Case study of a minibinder for an anti-sigma factor antagonist

The target was an anti-sigma factor antagonist from Actinokineospora.

Target sequence: MSAEPARLVVSHLAAVDGGHTVVLDGELDYQTAPDFVAVLDEIPVDDGARVDLDLAAVPFCDSAGIAALVRAYQLVNKGQGKLRVVAMDPRVRRTLELTGLAQLFTQP

Starting binder: PLTPRERRVANLEEVAAILKELRAVSDPEARRRLGRRHIRRLRRNRRRFPPRALRAMISLVNFVADGGGLQ

This is the structural model for those sequences.
């Protein structure tokens, strides 16, 4: 239990039209957030990239997870792109609402 | 004593309360001062947190203190 793995699988799907979908499966927390950031850092986000995040399979997110999502938002926006969360587990939505940051990710 | 998951939830609730206080301050300089005060307190208590978790909490405080996420 003290060494329980907090596994997260991060998948990057590049669309034919140049968009990007990143699918997260598992817990997004201080142990796993680096795996997500590593995938983000490999996406070419300059020149207005479209990045869709699928968080439907993420049942838990802590403050490090929230910070990683904010970093993704800032990185894509810095490149003049658009980050959109296209699916989200209700528990993560509630966490984002608790912190007051849900609006960053639910805008059209 | 709290389980590791329960502790992470408690830490999330703590940072959420800080962000709520920051959002209630309309004056940008006062909000940044409040943010710095909270960051000093978090750093005084740094042994309660893994280093990556503490950095994440601080980054969220700074983000909102600087006006991020205000609507």

The structures and binding effects described here, however plausible, were computed rather than measured.

1. The first candidate changed R to E at position 5, in the binder's first helix, where arginine formed a salt bridge with target E27 and lay against F60. Predicted binding was essentially unchanged, and the starting design remained the current lead. The glutamate made no lasting target contact, and binder L19 lost its packing against target T99. The salt bridge was apparently dispensable.

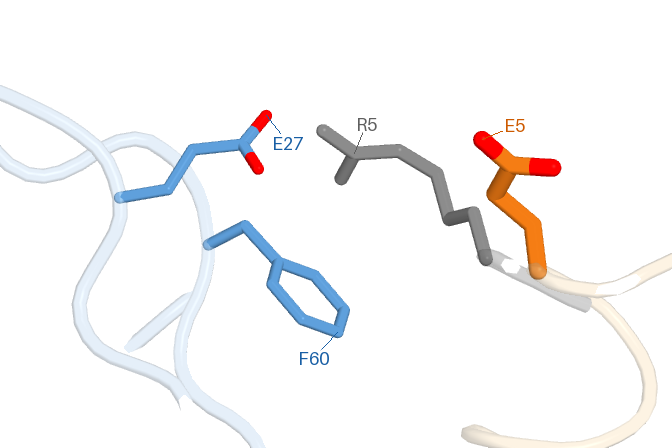
R to E at position 5 beside target E27 and F60, with the old side chain gray, the new one orange and target residues blue. Here and below, any dashes link polar atoms that lie close in one sampled model; the discussion ignores those that don't recur across predictions.

2. Two edits came together: F to I at position 63, in the third helix, and Q to T at loop position 71. The phenylalanine had rested on target V70, Q74, L101 and L104, and the glutamine on Q103. The candidate was predicted to bind much more weakly, and no reliable bound structure emerged. A shorter, branched side chain may have underfilled the hydrophobic patch, although the edits could not be separated.

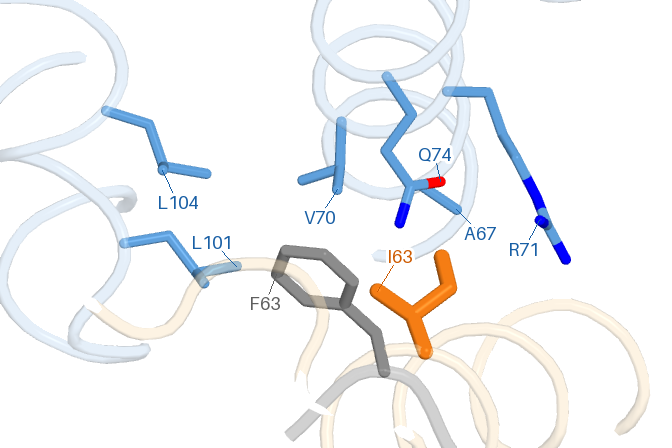
F to I at position 63, with target V70, Q74, L101 and L104.

3. Binder L60, in the third helix, packed against target S63, I66, A67 and V70. The edit L to K at position 60 gave far weaker predicted binding, with no dependable placement on the target. Burying a charge among these largely nonpolar residues would probably cost hydration without supplying a compensating partner.

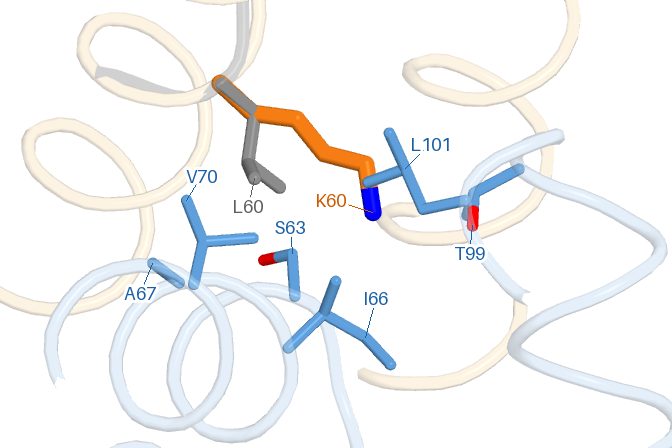
L to K at position 60, overlaid on the earlier design's pose, with target S63, I66, A67 and V70.

4. This candidate combined L to K at position 19 with F to L at position 63. The first-helix leucine had touched target T99, while the phenylalanine covered V70, Q74, L101 and L104. Much weaker binding was predicted, and the arrangement of the complex was uncertain. Either the added charge or the missing aromatic ring could have been responsible.

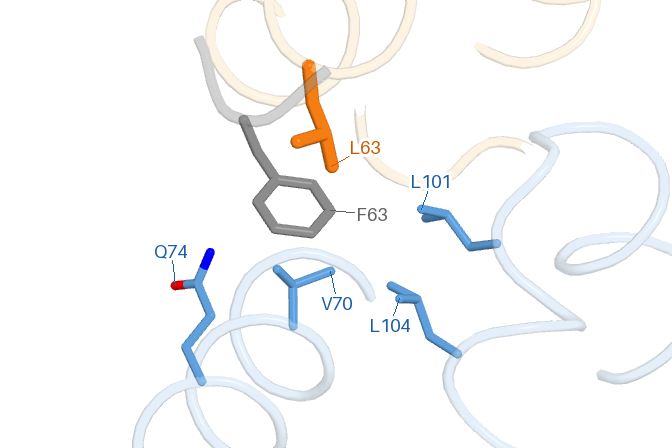
F to L at position 63, with target V70, Q74, L101 and L104.

5. The edit E to D at position 13 shortened a first-helix side chain that only grazed target L98. The candidate was predicted to bind about as tightly as the current lead, which was retained. Aspartate grazed L98 too, suggesting that this position lay too far out for the difference in length to matter.

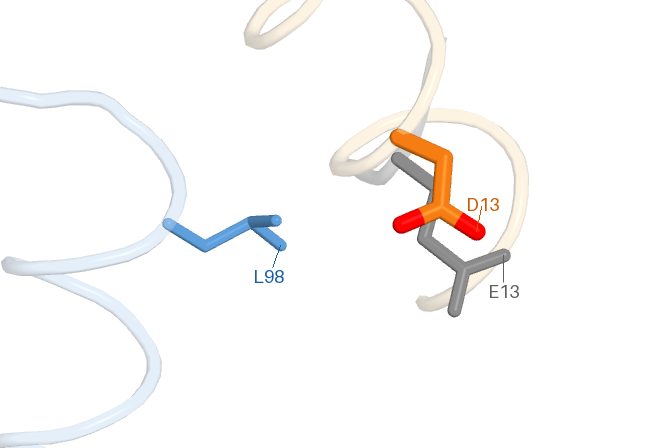
E to D at position 13, with target L98.

6. In the third helix, binder A56 sat against target A64. With A to E at position 56, the candidate was predicted to bind more weakly. Glutamate kept that contact and also reached target A67, but neither alanine could offer its carboxylate a side-chain partner. The added contact probably did not repay the cost of fitting a larger, charged group there.

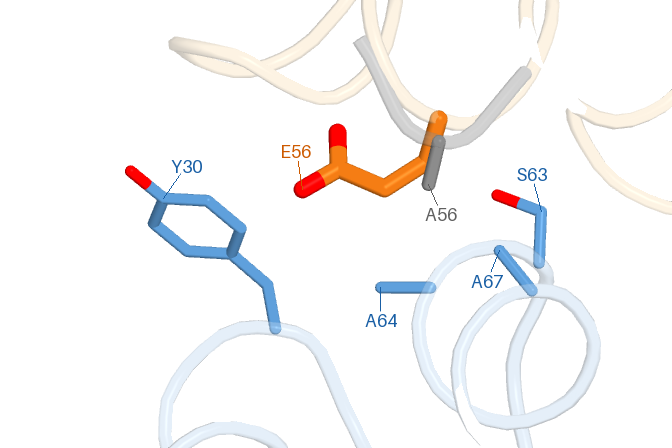
A to E at position 56, with target Y30, S63, A64 and A67.

7. The edit A to I at position 53 replaced a third-helix residue that just brushed target Y30 and S63. This candidate was predicted to bind more tightly and became the current lead. Isoleucine packed against target Y30 and D62, although binder L12 no longer packed on target S63. The larger nonpolar side chain likely filled space beside the tyrosine ring that alanine had left open.

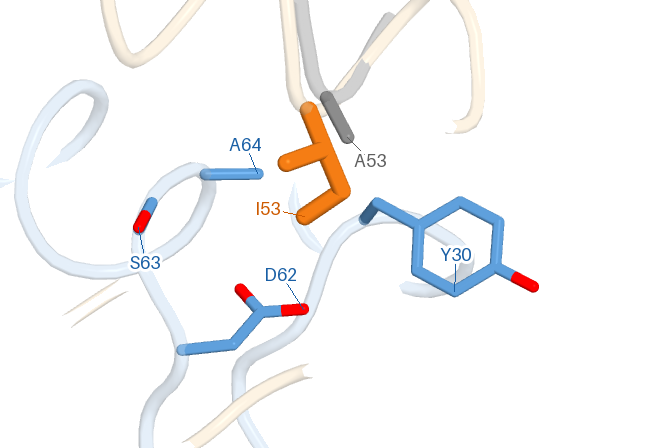
A to I at position 53, with target Y30, D62, S63 and A64.

8. Binder K20, in the first helix, had no persistent contact with the target. After K to R at position 20, predicted binding stayed about level, and the edit was not kept. Arginine reached only the fringe of target L98, consistent with an exposed position where either basic residue would serve.

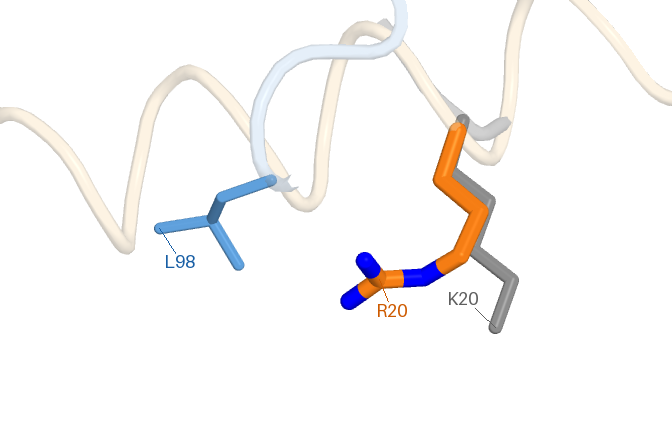
K to R at position 20, with target L98.

9. The edit S to D at position 59 altered a third-helix residue in marginal contact with target A67. No appreciable change in binding was predicted, so the current lead stood. Aspartate made no consistent target contact, and its charge presumably remained in water.

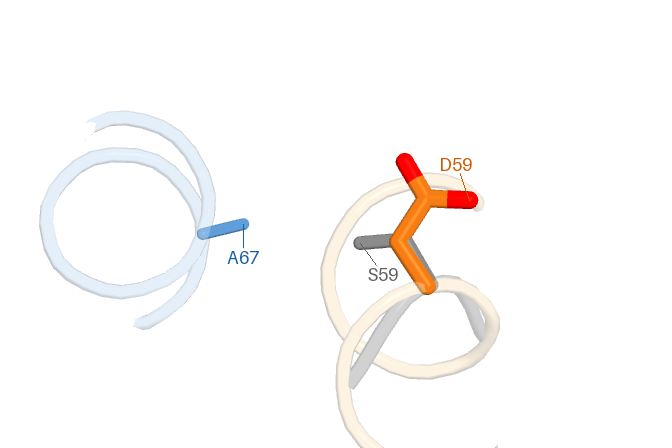
S to D at position 59, with target A67.

10. The next candidate carried R to G at position 5 and F to M at position 63. The arginine had engaged target E27 and F60, and the phenylalanine V70, Q74, L101 and L104. It was predicted to bind far more weakly and could not be placed with confidence. The first candidate had tolerated losing the arginine, which cast suspicion on position 63, but glycine could also have loosened the first helix.

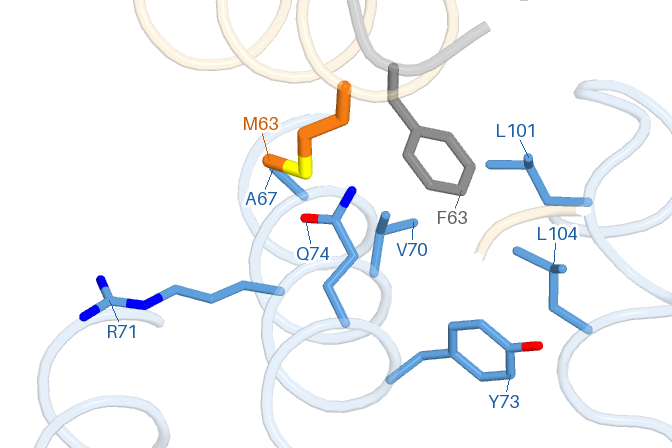
F to M at position 63, with target V70, Y73, Q74, L101 and L104.

11. In the current lead, binder L60 lay against target I66, A67 and V70. The edit L to M at position 60 led to weaker predicted binding. Methionine kept I66 and A67 and touched S63, but lost V70. Binder L12 and I53 also gained contact with target S63, and binder F63 with target Y73, without offsetting the decline. Since lysine had also fared poorly, the site seemed to favor leucine's compact, branched shape as well as its nonpolar character.

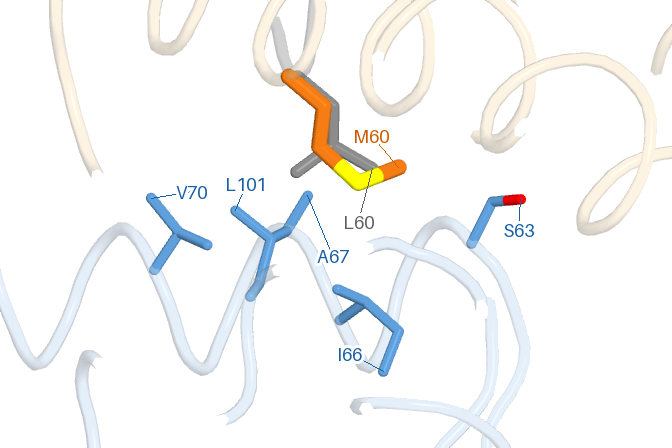
L to M at position 60, with target S63, I66, A67, V70 and L101.

12. The edit A to H at position 16 fell where the first helix packed against target L98 and T99. Predicted binding was much weaker. Histidine kept L98 but lost T99, and binder R5 came away from target F60. The ring was probably too bulky for this close approach between helices, and may have displaced the binder's helix.

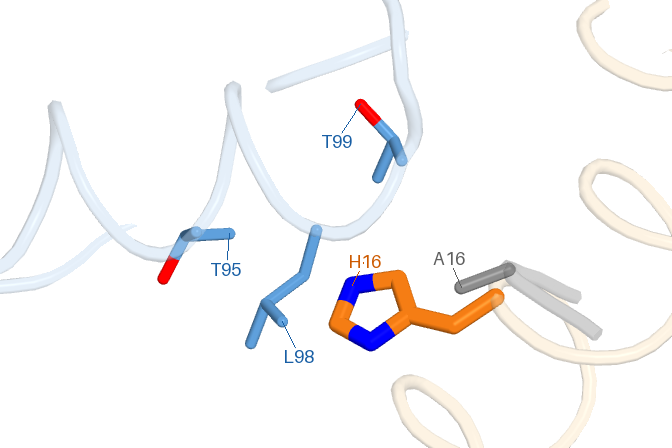
A to H at position 16, with target T95, L98 and T99.

13. Here K to R at position 20 was paired with P to T at position 50. The lysine had no regular target partner, whereas the loop proline packed on target Y30. The candidate was predicted to bind about as well as the current lead, and neither edit was adopted. Arginine skimmed target L98 and threonine only skimmed Y30, so the proline's packing appeared nonessential, perhaps because binder I53 also covered that ring.

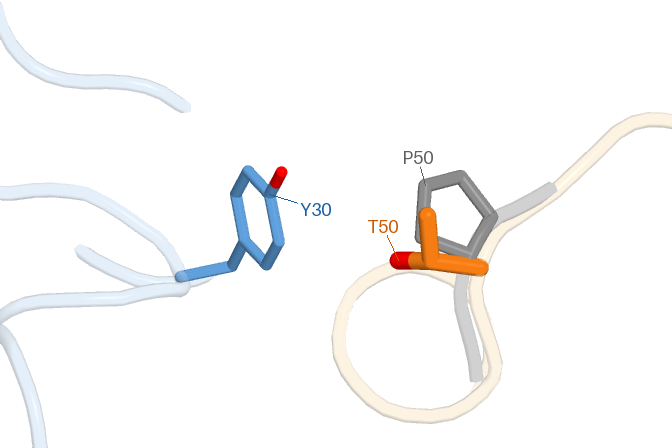
P to T at position 50, with target Y30.

14. The edits were L to H at position 19 and A to F at position 56. The leucine had lightly touched target T99 and L101, and the alanine had packed on S63 and A64. Together they were predicted to weaken binding greatly. Histidine hydrogen-bonded to the target's T99 backbone and packed on L101, while phenylalanine added A67 to the alanine's contacts. Binder L12 and L60 gained contacts too, but binder R52 lost its hydrogen bond to the target's Y30 backbone. Crowding at position 56 would fit the earlier glutamate result, though the histidine could have shared the blame.

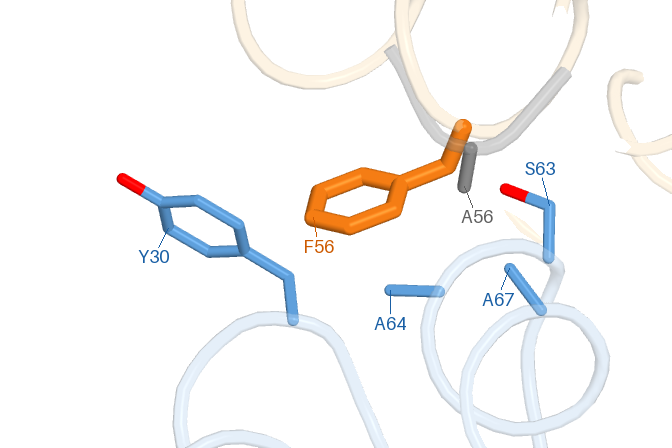
A to F at position 56, with target Y30, S63, A64 and A67.

15. This candidate joined R to K at position 23 with F to M at position 63. The first-helix arginine had hydrogen-bonded to the target's T99 backbone and packed on G100; the phenylalanine had spanned V70, Q74, L101 and L104. Far weaker binding was predicted. Lysine bonded to the G100 backbone instead, and methionine retained only V70, while binder L12 and L70 picked up target S63 and L104, respectively. The reduced coverage at position 63 was a plausible cause, although neither edit was tested alone.

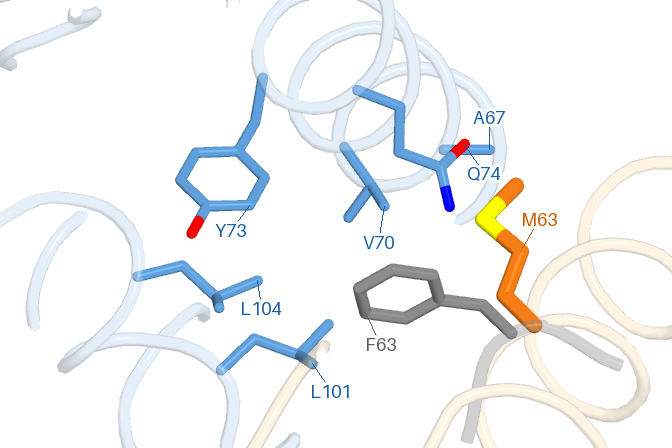
F to M at position 63, with target V70, Q74, L101 and L104.

16. The edit R to Q at position 8 came with K to R at position 20. In the current lead, first-helix R8 packed on target Y30 and F60 and formed a salt bridge with D62, while K20 had no stable partner. The candidate was predicted to bind more tightly and became the current lead, carrying both edits forward. Glutamine preserved the aromatic packing and hydrogen-bonded to target D29 and D62, while R20 made no lasting contact. Because the edit at position 20 had been neutral alone, the gain probably came from glutamine, whose shorter, uncharged side chain may have fitted between the aspartates at a lower cost in hydration.

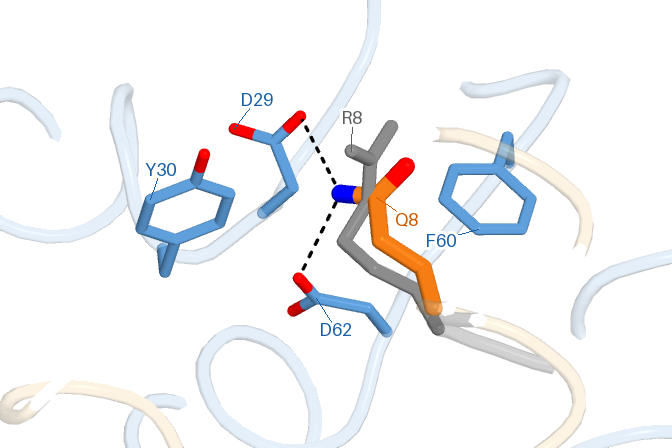
R to Q at position 8, with target D29, Y30, F60 and D62.

17. The edit F to W at position 63 enlarged the ring lying on target V70, Q74, L101 and L104. This candidate was predicted to bind more weakly than the current lead. Tryptophan kept the hydrophobic partners but lost Q74, and binder L19 slipped off target T99. Aromatic character alone was apparently insufficient, and the site seemed best matched to phenylalanine's size and shape.

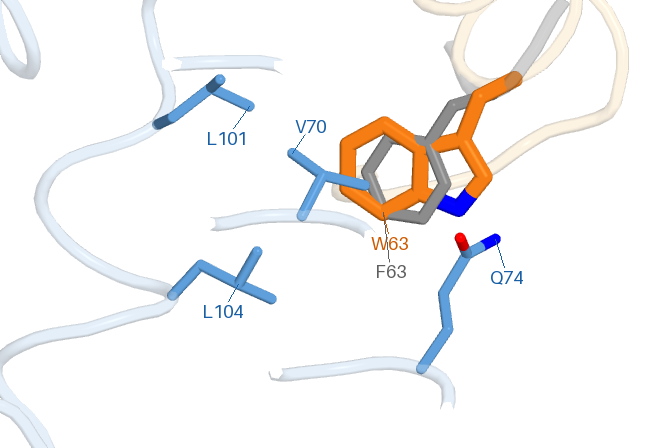
F to W at position 63, with target V70, Q74, L101 and L104.

18. In the binder's terminal loop, L to A at position 70 accompanied Q to N at position 71. Both original residues had only brushed target Q103. Predicted binding hardly changed, and the current lead was kept. Alanine had no regular contact, asparagine grazed target Q103 and Q107, and binder L19 lost its packing on target T99. These tail side chains seemed to contribute little.

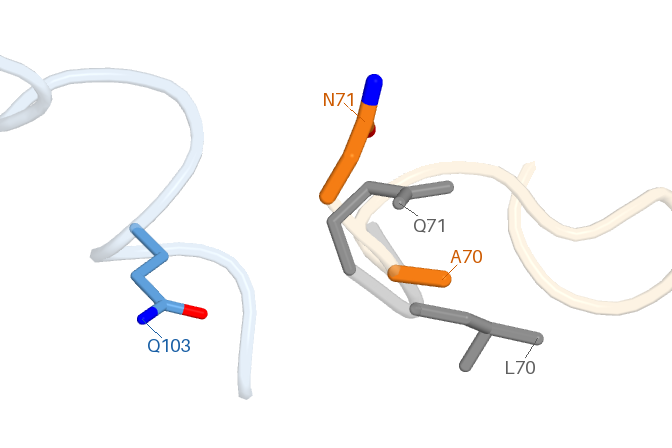
Q to N at position 71 and L to A at position 70, with target Q103.

The best design overall was candidate 16, which carried R to Q at position 8, K to R at position 20 and A to I at position 53. It was predicted to bind much more tightly than the starting design, with a confidently modelled interface.

Final binder: PLTPRERQVANLEEVAAILRELRAVSDPEARRRLGRRHIRRLRRNRRRFPPRILRAMISLVNFVADGGGLQ

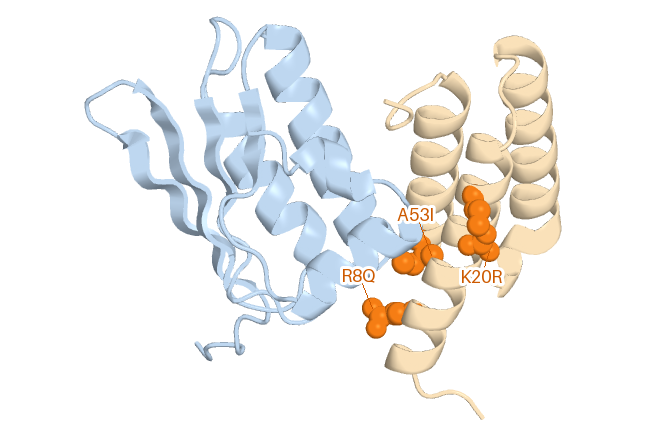
The final complex, with the target pale blue, the binder pale orange and the side chains that differ from the start shown as orange spheres.

Against this target, the predictions favored a closely fitted nonpolar core. Binder L60 suited target I66, A67 and V70, and binder F63 suited V70, Q74, L101 and L104; every candidate that replaced either was predicted to bind more weakly. Alanine was preferred at position 16, against target L98 and T99, and at position 56, against A64. Around target Y30, the predictions favored a larger hydrophobic residue, isoleucine, at position 53, and a neutral hydrogen-bonding residue, glutamine, at position 8 to engage D29 and D62.

Binder R23 and R52 hydrogen-bonded to the target backbone at T99 and Y30, respectively, though their individual importance was not isolated. Positions 5, 13, 20, 50, 59, 70 and 71 tolerated at least one replacement each. The predictions argued against charge at positions 56 and 60, bulk at positions 16 and 56, and reshaping the side chains at 60 and 63, even when a replacement brought additional contacts.